Side-chain substitutions in a minibinder against an archaeal eL8/eL30/eS12/Gadd45 domain protein

The surface covered by the binder is a patch of helices and neighboring loops on an archaeal protein containing a ribosomal protein eL8/eL30/eS12/Gadd45 domain. The binder is a helical miniprotein of 91 residues. All structures and outcomes here are computed rather than measured, and each effect comes from comparing predicted interfaces.

Target sequence: MERVKKAIEEGRAQFGAKQSIEAMKNRNAEIVVVAKDSPEFKSAQYYQQAGGVEIITLDRSEDIRTFCKKPFKISMLVVLKTKKANKADKDEK

Starting binder sequence: SEQRREIAALEARLLALLERIDPRKAQEVRDMIRLHARGMPGYIHPDFEHPPESPEGRLEMANLRRQYQDALDIYRDMLKDMLREARAAAA

Here is the predicted structure of the unmutated complex.
Amino acid sequence: MERVKKAIEEGRAQFGAKQSIEAMKNRNAEIVVVAKDSPEFKSAQYYQQAGGVEIITLDRSEDIRTFCKKPFKISMLVVLKTKKANKADKDEK
Amino acid sequence: SEQRREIAALEARLLALLERIDPRKAQEVRDMIRLHARGMPGYIHPDFEHPPESPEGRLEMANLRRQYQDALDIYRDMLKDMLREARAAAA
């Protein structure tokens, strides 16, 4: 989880199941954190087979929310290998 | 709903194909379908009878509705991907 904290600080993380699954499908996911109680848990396992992503499992979406200090439950988040190609309005640091 | 009917159709198409070409995988998919159907009601509030009265309640409801819809979208897309793989294997 320390690497996930660093990635969040560096702006390399995206929050949400849809964005996380899309990153896995595009082979742009380095780490995925997913809750066992989420309906997306099986989909995360399916797309993990497609390539080389580390999956960290927490028991509940509430545990992810607490870790990220968000005001709503988060079932899944992703640490990207690189920022999305769609970052044209912000220059690369 | 319309998306639930689409999902059921995808499940049926996938199973029909896998029964012909890979019966073991067909059984794995049947088990997956049962587990998904069992798990969705535990986290789903697709229709609240009473609107939330507080800002916190409204935020929670909006988040739950979004999670429900995202779960359906992701599962449908996964079924489409699995069907594509099965069709390629049958070719």

In the starting model, the binder's second helix meets target Pro39, while its third runs from the target's Phe72 and Lys73, past Lys18 and Ile21, to Tyr46 and Tyr47. Substitutions always refer to the binder. Each candidate is built on the current lead, initially the starting design, and compared with it.

The first candidate combines Asn63Leu and Asp77Trp in the third helix. Asn63 packs against target Phe72 and hydrogen-bonds to the backbone of target Lys73, while Asp77 only grazes the target's Lys25 and Tyr47. According to the structural model, the pair greatly decreases binding. No reliable pose emerges. Leucine cannot make the hydrogen bond and tryptophan may be too bulky, but their effects cannot be separated.

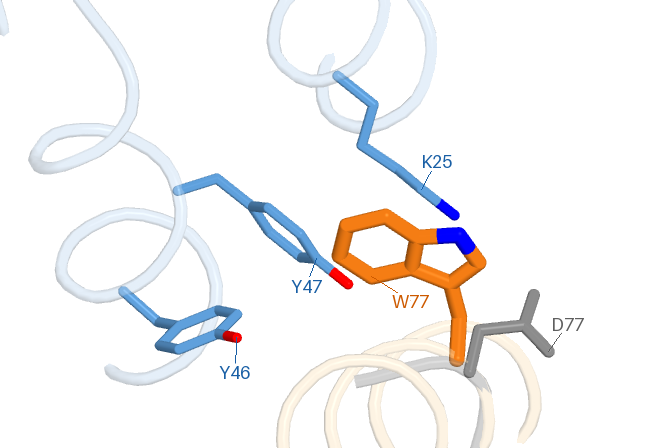
Asp77Trp on the earlier pose near target Lys25, Tyr46 and Tyr47, with the old side chain gray, the new one orange and target residues blue. Dashes in these pictures mark polar contacts in a single prediction; the text counts only contacts that most of the models share.

Gln67His replaces a third-helix residue that also hydrogen-bonds to the backbone of target Lys73. The substitution is predicted to be highly unfavorable for binding. The model cannot place this variant with confidence. A shorter, stiffer ring may fit poorly where a flexible side chain reaches the target loop.

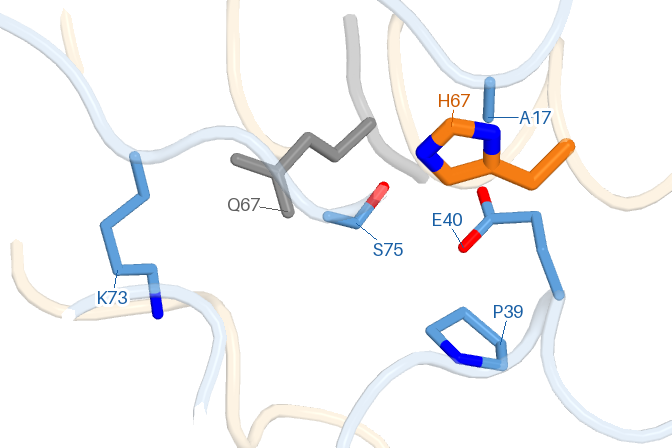
Gln67His on the earlier pose, with target Pro39, Glu40, Lys73 and Ser75.

Gly39Ala adds a methyl group in the second helix, where glycine has no consistent target contact. The expectation from the model is that it strengthens binding. The alanine packs against target Pro39, probably filling a small gap beside the nonpolar ring, and it may also steady the helix. This candidate becomes the current lead.

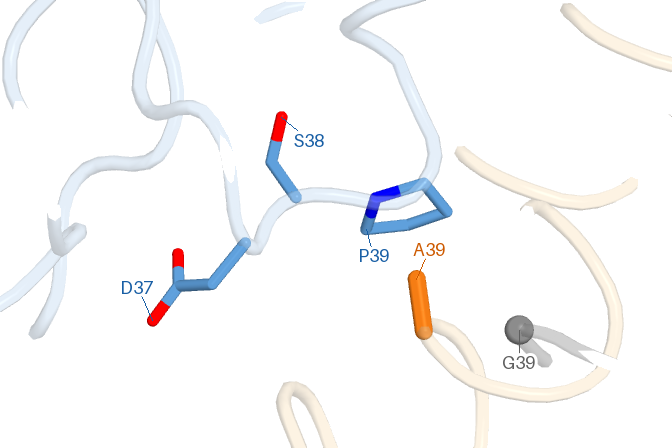
Gly39Ala with target Asp37, Ser38 and Pro39.

Leu35Phe and Glu85Arg come next. Leu35, in the second helix, lightly brushes target Lys42, and Glu85, late in the third, hydrogen-bonds to target Tyr46. The modelled variant probably binds far less strongly. Its position on the target is uncertain. Crowding by the ring or the loss of a hydrogen-bond acceptor could be responsible.

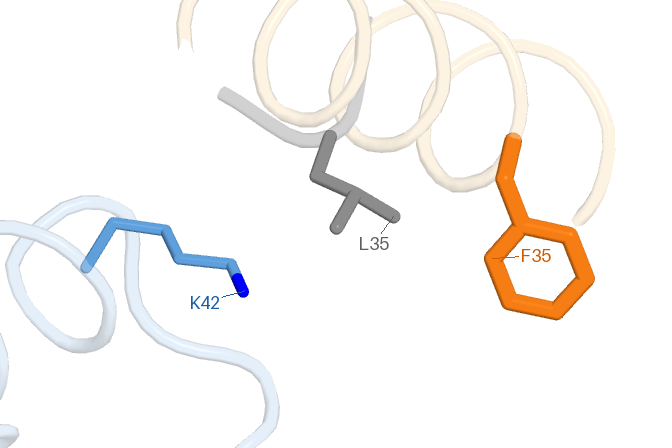
Leu35Phe on the earlier pose, with target Lys42.

Ala39Pro and Tyr43Ser alter two second-helix residues that both rest on target Pro39. Together they leave a much weaker binder in the prediction. The new proline still touches target Pro39, but the serine makes no steady contact. Binder His36 and Met40 also lose target Pro39, and binder Gln67 loses its hydrogen bond, although binder Ile74 gains target Lys18. Helix distortion by proline and removal of the aromatic ring are both plausible causes.

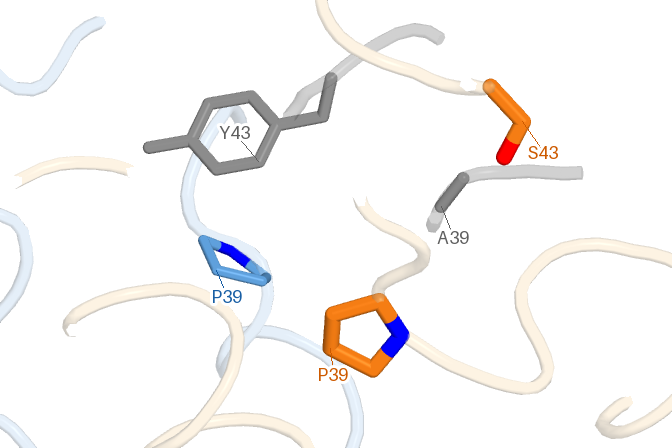
Tyr43Ser and Ala39Pro beside target Pro39, with the old binder laid onto the new pose.

Met78Phe and Met82Gln change adjacent turns of the third helix. Met78 lies against the target's Ser43, Tyr46 and Tyr47, and Met82 against the same Tyr46. Our model suggests that the pair severely hinders recognition of the target. It finds no dependable pose. Flexible, nonpolar methionines may fit these tyrosines in a way that a rigid ring or a polar amide cannot.

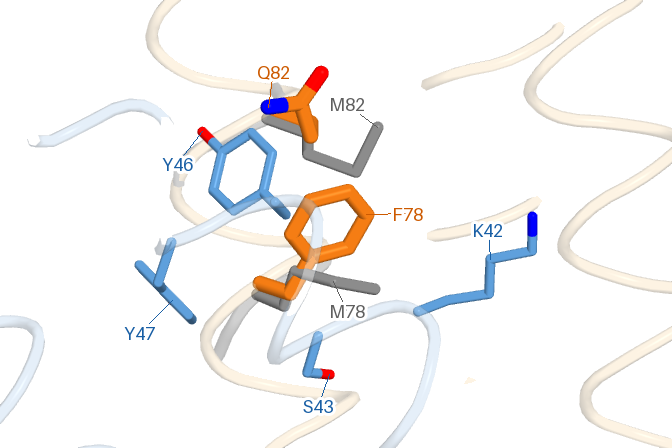
Met78Phe and Met82Gln on the earlier pose, with target Ser43, Tyr46 and Tyr47.

Asp81Val replaces a third-helix residue that packs against target Tyr46 and hydrogen-bonds to target Tyr47. According to the structural model, it sharply decreases binding. Valine keeps the packing but cannot form the hydrogen bond. That bond therefore appears important, although valine's modest helix propensity may contribute.

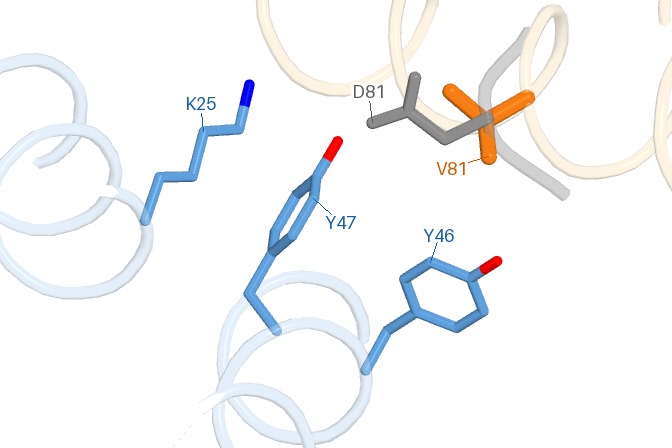
Asp81Val with target Lys25, Tyr46 and Tyr47.

Met32Arg puts a positive charge in the second helix, where methionine packs against target Lys42. It is computed to be very unfavorable for binding. The arginine leaves that lysine and only skims target Tyr46. Binder Leu35 takes up contact with target Lys42, and binder Asp73 and Ile74 with target Lys18, without making up the loss. The likely problem is a like charge replacing nonpolar packing along the lysine's hydrocarbon stem.

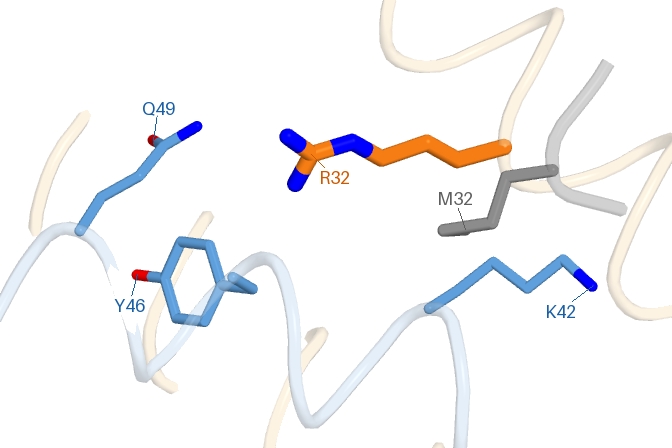
Met32Arg with target Lys42, Tyr46 and Gln49.

Arg13Lys lies in the first helix, where arginine has no regular contact with the target. Binding is expected to be essentially unchanged. The lysine makes no contact either, as might be anticipated for a charge-preserving exchange away from the interface. The current lead is retained.

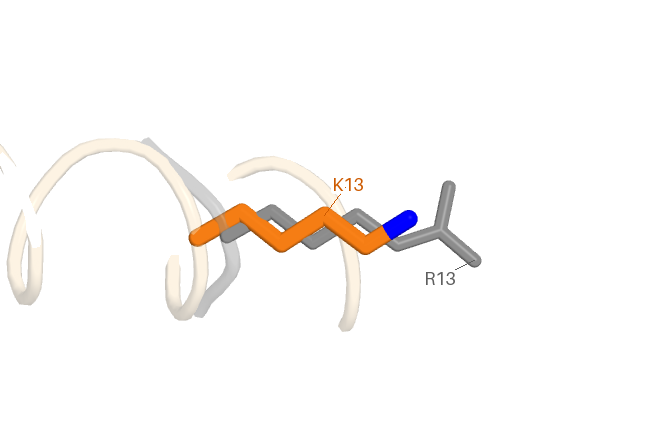
Arg13Lys, with no target residue close enough to draw.

Met32Gln and Glu85Gln replace the residues that pack against target Lys42 and hydrogen-bond to target Tyr46, respectively. The model indicates that this variant probably binds much less strongly. Neither glutamine holds a steady contact, and binder Asp81 loses its bond to target Tyr47, though binder Leu35 gains target Lys42. The loss of nonpolar character at 32 or of charge at 85 may loosen this end of the interface.

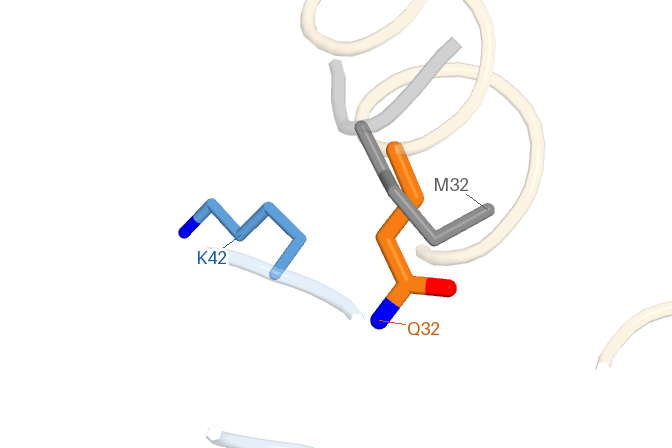
Met32Gln with target Lys42.

Met32Gln is next paired with Tyr43Asn, changing the binder's contacts with target Lys42 and Pro39, respectively. The combination leaves a weaker predicted binder. This time the glutamine does pack against Lys42, but the asparagine has no stable partner. Binder Gln67 loses its hydrogen bond, while binder Ile74 gains target Glu40. The missing ring is a reasonable suspect, though it is not tested alone.

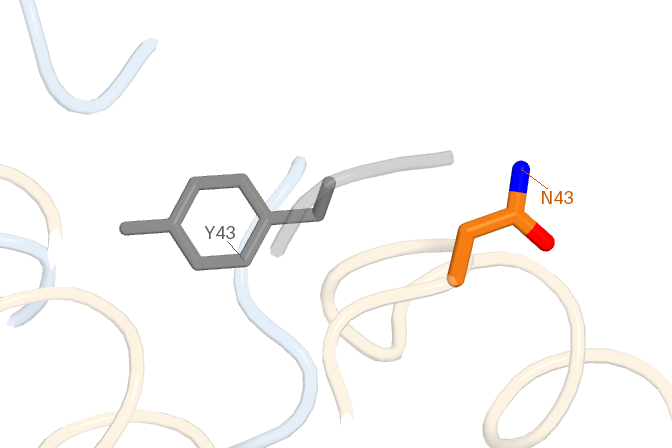
Tyr43Asn, with the old binder laid onto the new pose and no target residue close enough to draw.

Tyr43Leu and Met78Tyr remove a ring from beside target Pro39 and add one where methionine meets the target's Ser43, Tyr46 and Tyr47. Our model suggests that they strongly hinder recognition. No trustworthy pose results. Both candidates with an aromatic residue at binder position 78 fare this way, which hints at limited room, but each carries a second substitution.

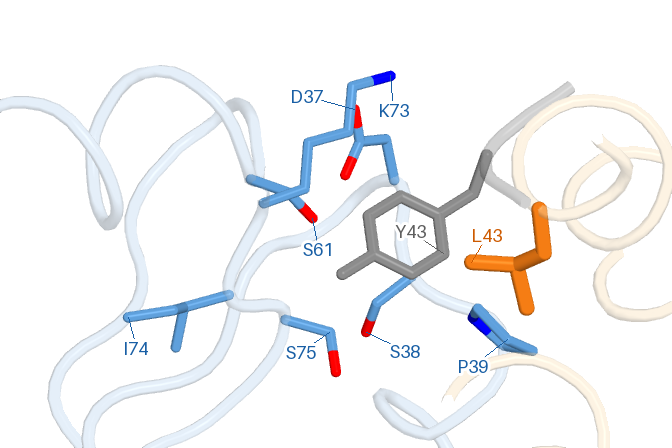
Tyr43Leu on the earlier pose, with target Ser38, Pro39, Lys73 and Ser75.

Leu35Tyr and Asp77Asn change two residues with only glancing contacts, the former with target Lys42 and the latter with target Lys25 and Tyr47. According to the structural model, they decrease binding greatly. The complex is again poorly defined, and such slight original contacts explain little. The ring may crowd the target, or the aspartate's charge may matter near Lys25.

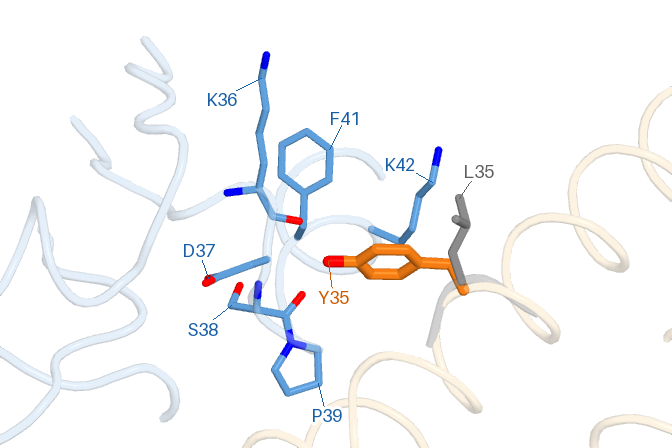
Leu35Tyr on the earlier pose, with target Asp37, Pro39, Phe41 and Lys42.

Leu35Val and Pro41Gln both fall in the second helix, where Leu35 just reaches target Lys42 and Pro41 has no lasting target contact. The pair is predicted to be favorable for binding. Valine packs against target Lys42, the glutamine stays out of contact, and binder Ile74 gains target Glu40. The compact side chain may seat better, or removing proline may relax the helix. Both substitutions are carried into the current lead.

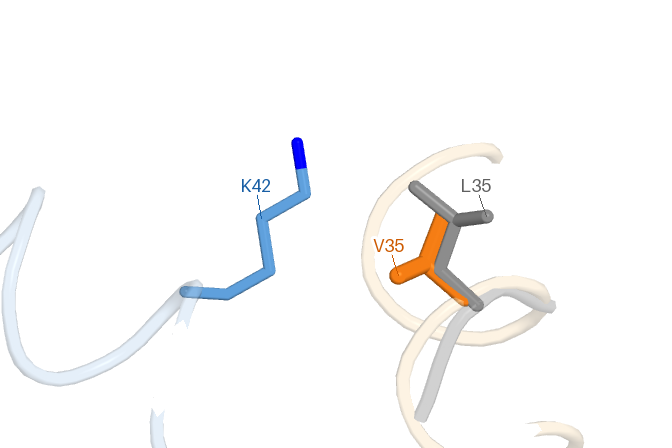
Leu35Val with target Lys42.

Ala71Gly removes a third-helix methyl group that touches target Pro39. The modelled expectation is that binding stays about the same. The glycine backbone hydrogen-bonds to target Glu40, and binder Asp73 and Ile74 gain packing against target Lys18. These gains may offset the lost methyl contact. The current lead keeps its alanine.

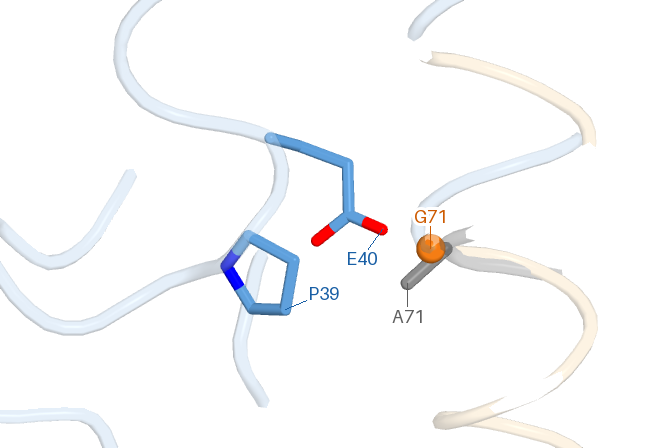
Ala71Gly with target Pro39 and Glu40.

Ala39Tyr and Ala71Lys enlarge two alanines that both pack against target Pro39. By the model, this variant probably binds less strongly. Both new residues still touch that proline. The tyrosine adds target Asp37, and the lysine forms a salt bridge with target Glu40 and a hydrogen bond to target Ser75. However, binder Val35 loses target Lys42, binder Gln67 its hydrogen bond, and binder Ile74 target Glu40. The added bulk may gain local contacts by displacing the surrounding interface.

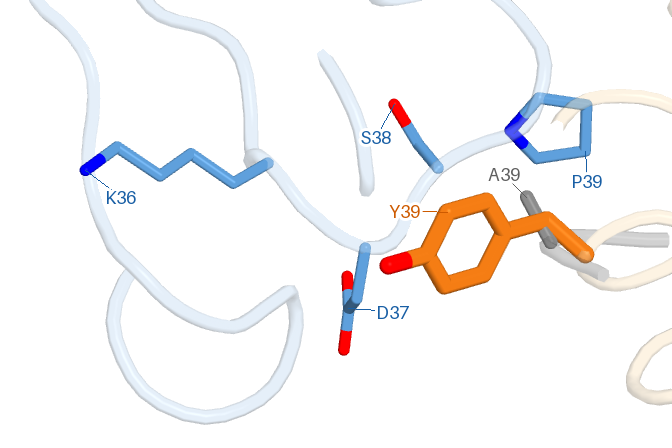
Ala39Tyr with target Asp37, Ser38 and Pro39.

His36Trp and Gln67Met replace a second-helix residue packed against target Pro39 and the glutamine bonded to the backbone of target Lys73. They leave a stronger binder, as computed. Tryptophan keeps the proline contact, and methionine lies along the target's Lys73, Ile74 and Ser75. Binder Ala39 gains target Ser38, the backbone of binder Gly42 hydrogen-bonds to target Lys73, and binder Tyr43 bonds to target Glu40, which binder Ile74 no longer touches.

Broader nonpolar packing and these new bonds plausibly outweigh the glutamine's lost bond, though neither substitution can be credited alone. Unlike histidine, methionine at 67 retains a long, flexible chain. Both substitutions join the current lead.

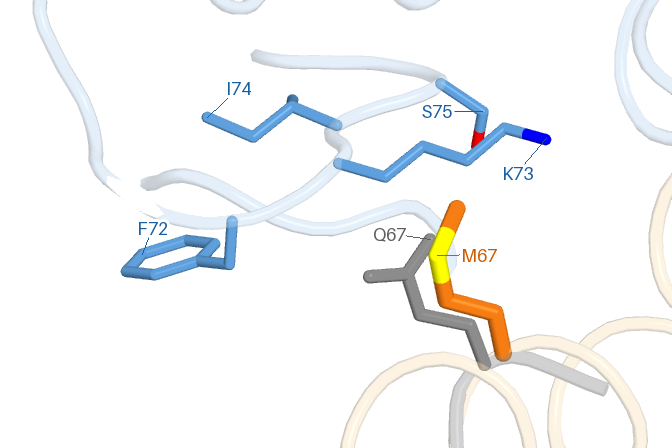
Gln67Met with target Phe72, Lys73, Ile74 and Ser75.

Ala37Arg changes a second-helix residue with no persistent target contact. Our model suggests that it has little effect on recognition. The arginine likewise finds no partner, presumably because it points away from the interface, and it is not carried forward.

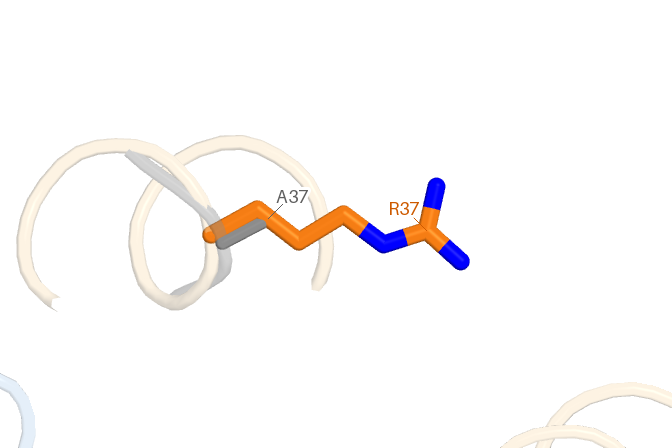
Ala37Arg, with no target residue close enough to draw.

The best design overall carries Leu35Val, His36Trp, Gly39Ala, Pro41Gln and Gln67Met. Its interface is modelled with confidence, and it is predicted to bind far better than the starting design.

Final binder sequence: SEQRREIAALEARLLALLERIDPRKAQEVRDMIRVWARAMQGYIHPDFEHPPESPEGRLEMANLRRMYQDALDIYRDMLKDMLREARAAAA

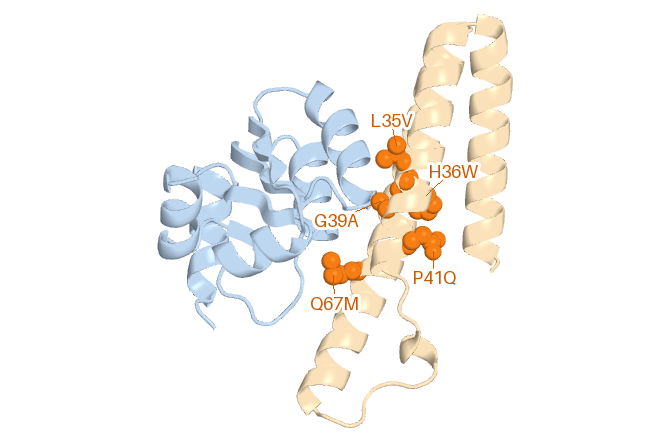
The final complex, with the target pale blue, the binder pale orange and the side chains that differ from the start as orange spheres.

The predictions favor a close, largely nonpolar enclosure of target Pro39, formed by binder Trp36, Met40 and Tyr43, with small residues at 39 and 71. Alanine is preferred to glycine at 39, whereas either serves at 71. Along the target loop from Phe72 to Ser75, they favor a hydrogen-bonding Asn63 and a long, flexible side chain such as methionine at 67. Target Lys42 is best met by nonpolar Met32 and compact Val35. In the middle of the final interface, binder Ile74 covers target Ala17 and Ile21, and binder Asp73 pairs with target Lys18, although neither position is varied. At target Tyr46 and Tyr47, the predictions favor methionines at 78 and 82 alongside acidic hydrogen-bond acceptors at 81 and 85.

The clearest things to avoid, each tested alone, are arginine at binder position 32, histidine at 67 and valine in place of Asp81. Paired substitutions argue less directly against aromatic rings at 35 or 78, proline at 39, bulky residues at 39 and 71 together, and replacing Tyr43 or Asp77. The exchanges tried at 13 and 37, outside the interface, make little predicted difference.